A glutamate in a surface loop of DsrF, an intracellular sulfur oxidation protein from Shewanella, marked the site for this antibody Fv, with heavy-chain tyrosines resting against it in the starting model. All structures and binding outcomes described here were computed rather than measured.

Target sequence: MKKICVIFRKSPIGNTSSREGLDFAMLSASFEQEVSIIFTDEAVLHLLPEQQPELVGSKDYLSTFKALSLYDIDTVLVCQNSAVQFGITSKDFNFEAELASEKHIQTLIQQSNEVVVY

Starting Fv: VH: EVQLLESGGGLVQPGGSLRLSCAASGFTFSDYSMSWVRQAPGKGLEWVSSIYYKSGNAYYADSVKGRFTISRDNSKNTLYLQMNSLRAEDTAVYYCARIRHEDYYPGSGLDVWGQGTTVTVSS VL: QAVLTQPASLSASPGASASLTCTLRSGINVDDVPIYWYQQKPGSPPQYLLRYYTDSDKQQGSGVPSRFSGSKDASANAGILLISGLQSEDEADYYCMISRNLRQVFGGGTKLTVL

Antibody residues carry H: or L: for the heavy or light chain, target residues have no prefix, and numbering is sequential along each chain. Each variant was compared with its parent, the best design up to that point.

## H:Tyr52Asn

H:Tyr52Asn, in CDR-H2, was predicted to impair binding. The parent's tyrosine hydrogen-bonded to the backbone of Phe93 and lay against Phe95 and Glu96, the loop glutamate. The variant could not be placed reliably, but asparagine was probably too small to cover the same surface.

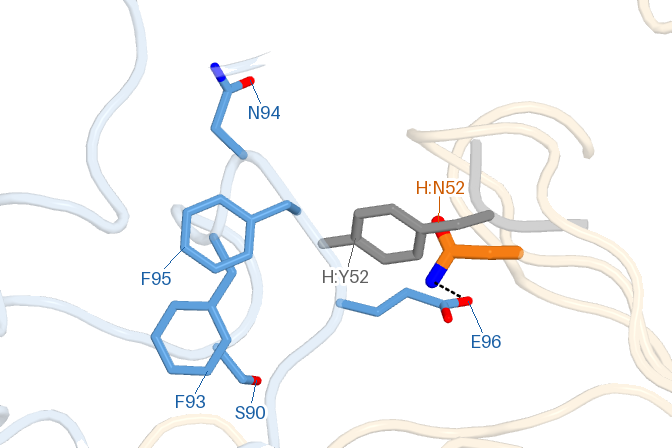
H:Tyr52Asn near Phe93, Phe95 and Glu96, with the old side chain in gray, the new one in orange and target residues in blue. Throughout, dashed lines are the polar contacts of just the one model drawn; a bond that most other predictions lack is treated as absent in the text.

## H:Tyr52Arg

With H:Tyr52Arg, the modelled interaction got weaker. Arginine might seem a natural partner for Glu96, but no dependable complex emerged to show such a pairing. A flexible, charged chain may have been a poor substitute for a flat ring.

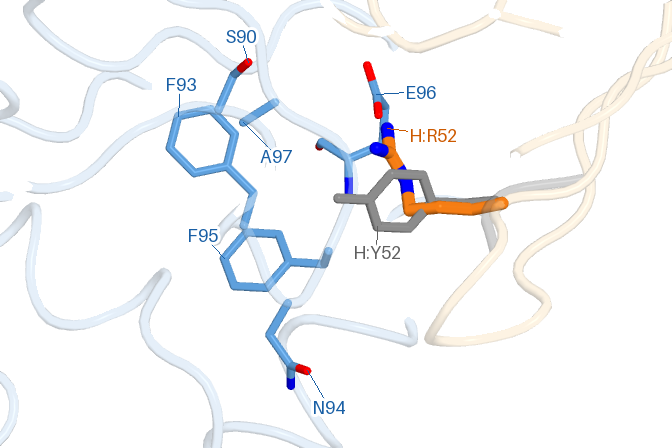
H:Tyr52Arg, overlaid on the parent's pose, beside Phe93, Phe95 and Glu96.

## H:Tyr52Phe

H:Tyr52Phe came out far behind in the prediction. The mutation removed only the hydroxyl that had bonded to the Phe93 backbone, yet the binding geometry became uncertain. This suggested that a purely nonpolar ring did not suit that stretch of exposed backbone.

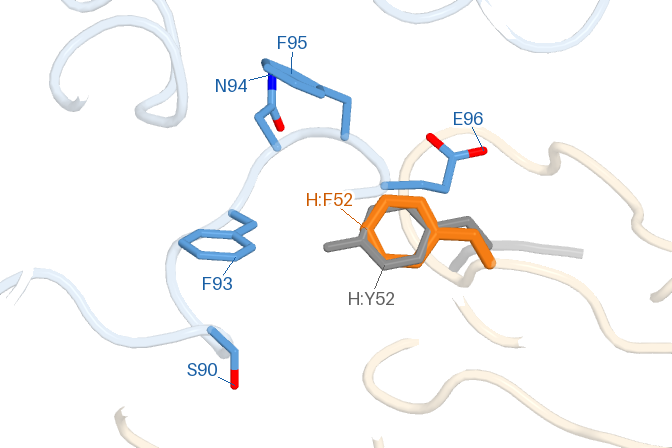
H:Tyr52Phe with the target loop from Phe93 to Glu96.

## H:Tyr52His

H:Tyr52His left predicted binding about unchanged. Histidine still lay against Phe95 and Glu96 but lacked the bond to Phe93, and contacts of H:Asn57 with Ser69 and H:Tyr52's distant light-chain partner L:Arg103 with Asp74 also lapsed. The Phe93 bond thus seemed dispensable, and a ring with some polarity best explained the preferences here. Tyrosine was kept.

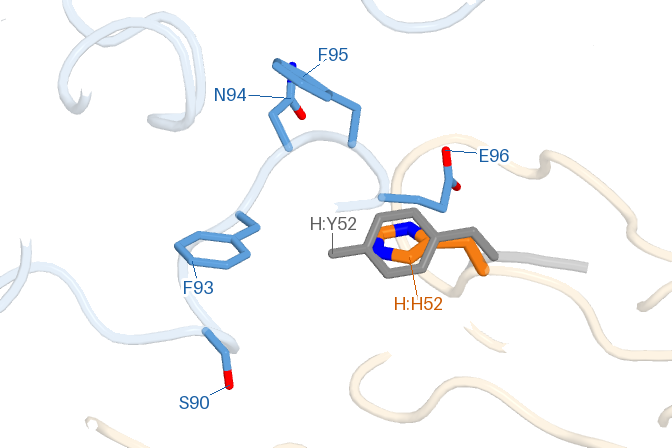
H:Tyr52His alongside Phe93, Phe95 and Glu96.

## H:Glu102Asp

In CDR-H3, H:Glu102Asp weakened the modelled interaction. The glutamate had bonded to Ser90 through its own backbone, which aspartate could also offer. With no trustworthy structure of the variant, the contacts did not explain the loss.

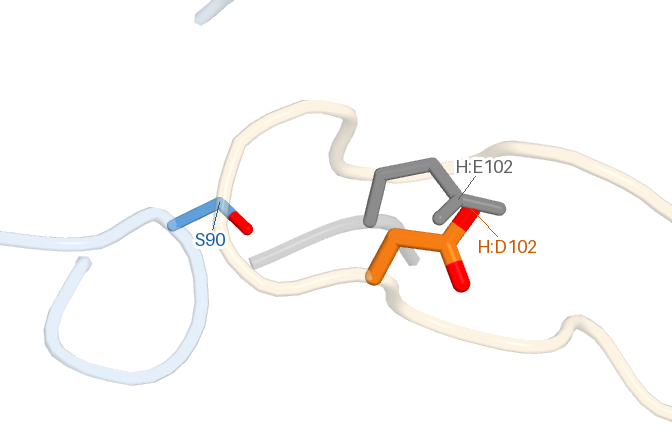
H:Glu102Asp next to Ser90.

## H:Tyr105Ser

H:Tyr105Ser was predicted to improve binding greatly and became the parent. Both tyrosine and serine only grazed Gln80 and Leu99. The gains appeared on either side in CDR-H3, where H:Tyr104 added packing against Ala83 and Gly87, and H:Pro106 against Glu98. Removing a bulky, little-used ring may have let its neighbours settle closer to the target.

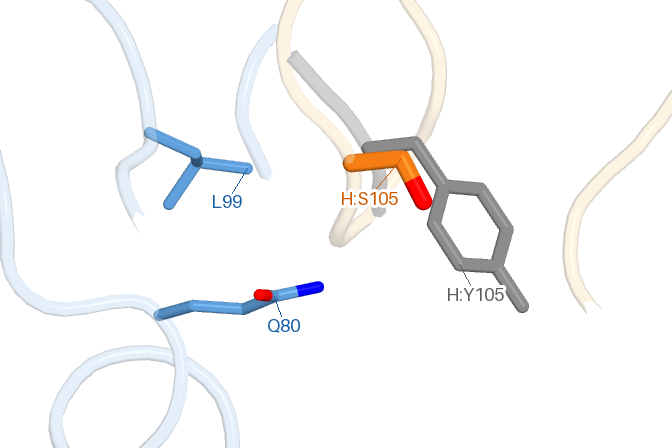
H:Tyr105Ser near Gln80 and Leu99.

## H:Tyr52Arg/H:Tyr104Glu

The pair H:Tyr52Arg/H:Tyr104Glu fell far behind the new parent in the prediction. Arginine formed a salt bridge with Glu96 but gave up Phe93 and Phe95. At H:104, glutamate retained the backbone bond to Gln80 and contact with Val84, while losing Ala83, Gly87 and Thr89.

New light-chain hydrogen bonds to Ser101 and Asp74 did not compensate. Lost aromatic packing was a plausible cause, although the cost could not be divided between the mutations.

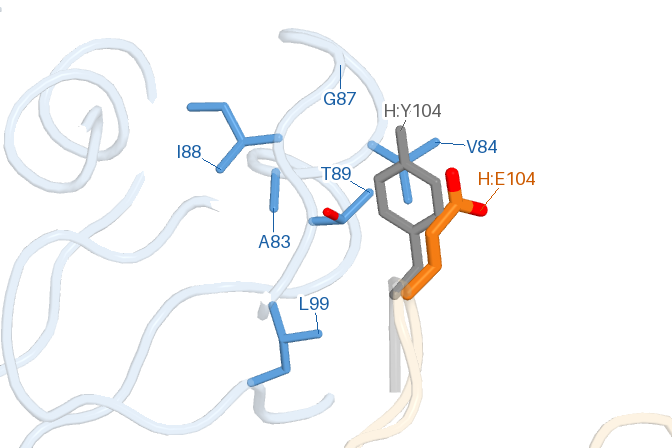
H:Tyr104Glu among Ala83, Val84, Gly87 and Thr89.

## H:Tyr52Leu/H:Pro106Lys

The modelled interaction got much weaker with H:Tyr52Leu/H:Pro106Lys, and the variant had no credible placement. Leucine lacked tyrosine's polar ring, while lysine replaced a proline that had rested on Glu98 and Leu99 and perhaps stiffened CDR-H3. Either mutation, or both, could have been responsible.

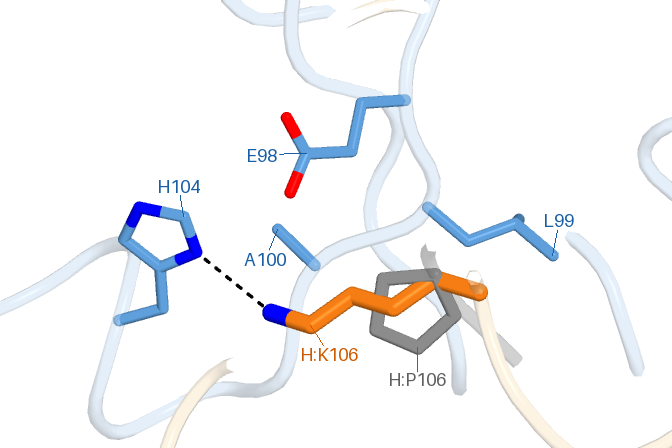
H:Pro106Lys beside Glu98 and Leu99.

## H:Ser55Thr/H:Asn57Thr

H:Ser55Thr/H:Asn57Thr came out ahead in the prediction, and both mutations were carried forward. In the parent, each of these CDR-H2 residues hydrogen-bonded with Lys66 and Glu96. Afterwards, H:Thr55 packed against Lys66 and Phe95, while H:Thr57 merely brushed Ser69.

Elsewhere, L:Asn101 picked up Glu96 and H:Lys54 bonded to the Lys91 backbone, though some packing against Asn94 and Glu98 was lost. Threonine's methyl group at H:55 may have supplied useful nonpolar surface while the light chain satisfied Glu96, but neither mutation was tested alone.

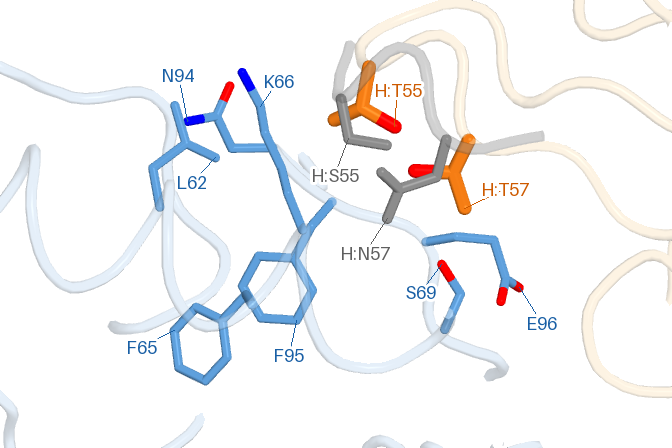
H:Ser55Thr/H:Asn57Thr with Lys66, Ser69, Phe95 and Glu96.

## H:Thr57Val

H:Thr57Val finished roughly level with the parent in the prediction. Exchanging a hydroxyl for a methyl replaced the faint contact at Ser69 with packing against Lys66, while H:Tyr59 lost its hydrogen bond to Glu96. These effects may have cancelled, and threonine stayed.

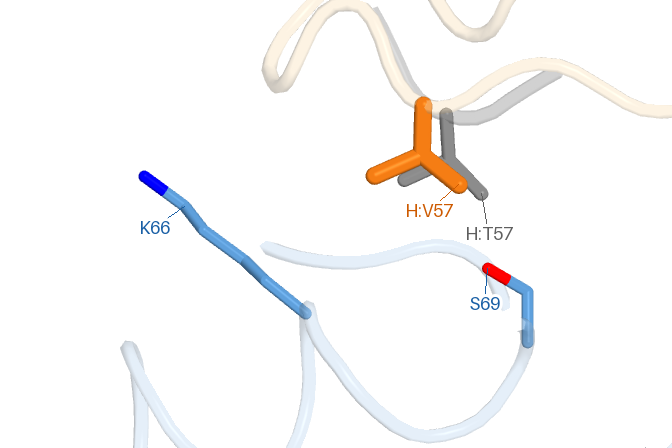
H:Thr57Val near Lys66 and Ser69.

## H:Lys54Phe

H:Lys54Phe was predicted to impair binding severely. Lysine had donated hydrogen bonds to the backbone of Lys91 and Asp92, whereas phenylalanine leaned on Pro49 and Asn94. Backbone carbonyls need a donor, which a phenyl ring cannot provide, so the new packing was probably a poor trade.

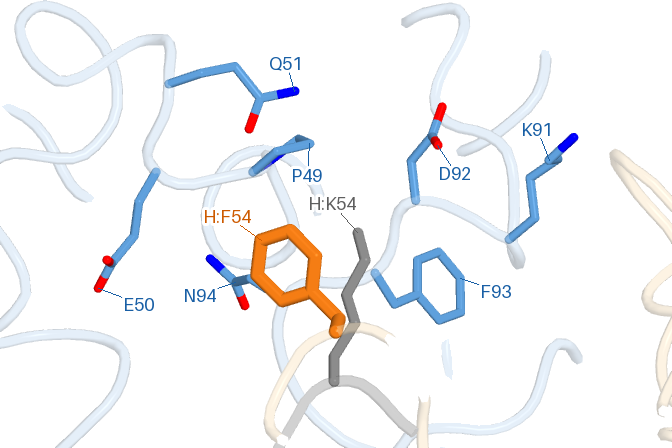
H:Lys54Phe with Pro49, Lys91, Asp92 and Asn94.

## L:Asp32Ser

In CDR-L1, L:Asp32Ser came out behind in the prediction. Both side chains sat against His104, so the contacts offered no direct explanation. The loss of negative charge in the neighbourhood of Lys103 was one possibility.

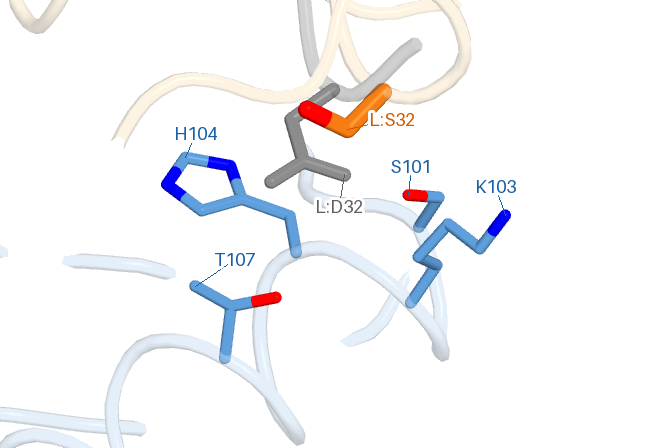
L:Asp32Ser beside Lys103, His104 and Thr107.

## L:Asn29Asp

With L:Asn29Asp, the modelled interaction got stronger, and this variant became the parent. Asparagine had scarcely reached Lys103, but the similarly sized aspartate formed a salt bridge with it, as did L:Asp32. H:Tyr52 also gained a bond to the Phe95 backbone.

Matching the charge of this helix lysine apparently outweighed the loss of CDR-H2 bonds to Lys91 and Asp92 and of H:Tyr104 packing against Ala83.

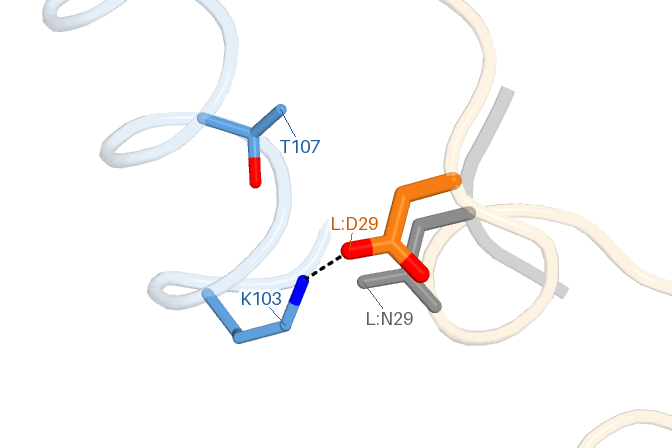
L:Asn29Asp near Lys103 and Thr107.

## L:Asp32Phe

L:Asp32Phe made the modelled interaction far weaker. Phenylalanine contacted Lys103, His104 and Thr107, but could reproduce neither aspartate's salt bridge to Lys103 nor its hydrogen bond to Thr107. H:Lys54 and L:Gly27 also lost hydrogen bonds, despite gains at H:Tyr53 and H:Tyr104. Together with the serine variant, this pointed to a preference for negative charge here.

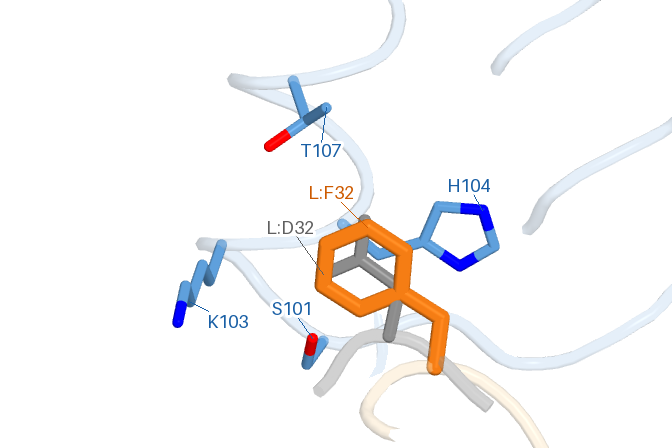
L:Asp32Phe with Lys103, His104 and Thr107.

## The resulting design

The best design combined H:Ser55Thr/H:Asn57Thr/H:Tyr105Ser/L:Asn29Asp and came out far ahead of the starting Fv in the prediction, with a confidently modelled interface.

Final Fv: VH: EVQLLESGGGLVQPGGSLRLSCAASGFTFSDYSMSWVRQAPGKGLEWVSSIYYKTGTAYYADSVKGRFTISRDNSKNTLYLQMNSLRAEDTAVYYCARIRHEDYSPGSGLDVWGQGTTVTVSS VL: QAVLTQPASLSASPGASASLTCTLRSGIDVDDVPIYWYQQKPGSPPQYLLRYYTDSDKQQGSGVPSRFSGSKDASANAGILLISGLQSEDEADYYCMISRNLRQVFGGGTKLTVL

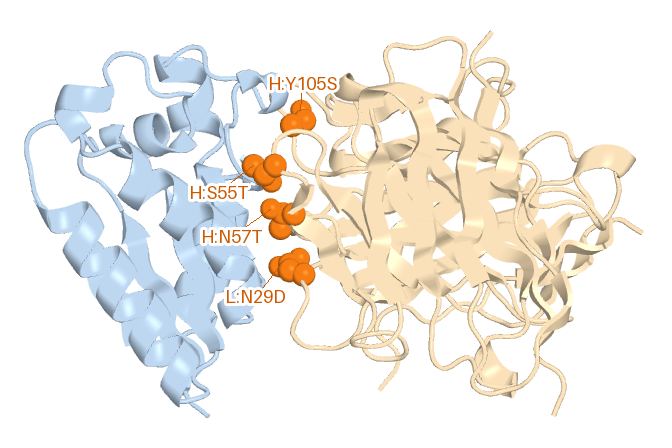
The final complex, with DsrF in pale blue, the Fv in pale orange and the mutated side chains as orange spheres.

## What the predictions favored

Along the loop from Lys91 to Glu96, the predictions favored a polar ring at H:52, either tyrosine or histidine, and a hydrogen-bond donor such as lysine at H:54. Threonines at H:55 and H:57 were preferred as a pair, with valine tolerated at H:57. H:Tyr59 and L:Asn101 supplied polar partners for Glu96.

In CDR-H3, the preferred arrangement was a small serine at H:105 between H:Tyr104, which covered Val84, Ile88 and Thr89, and H:Pro106, which met Leu99. Glutamate was favored over aspartate at H:102. In CDR-L1, aspartates at L:29 and L:32 suited Lys103.

The predictions argued against removing the ring or its polarity at H:52, and against replacing H:Lys54 or L:Asp32 with a bulky hydrophobic group. Replacing H:Tyr104 or H:Pro106 with a charged residue also looked risky, although each was tried only alongside a mutation at H:52.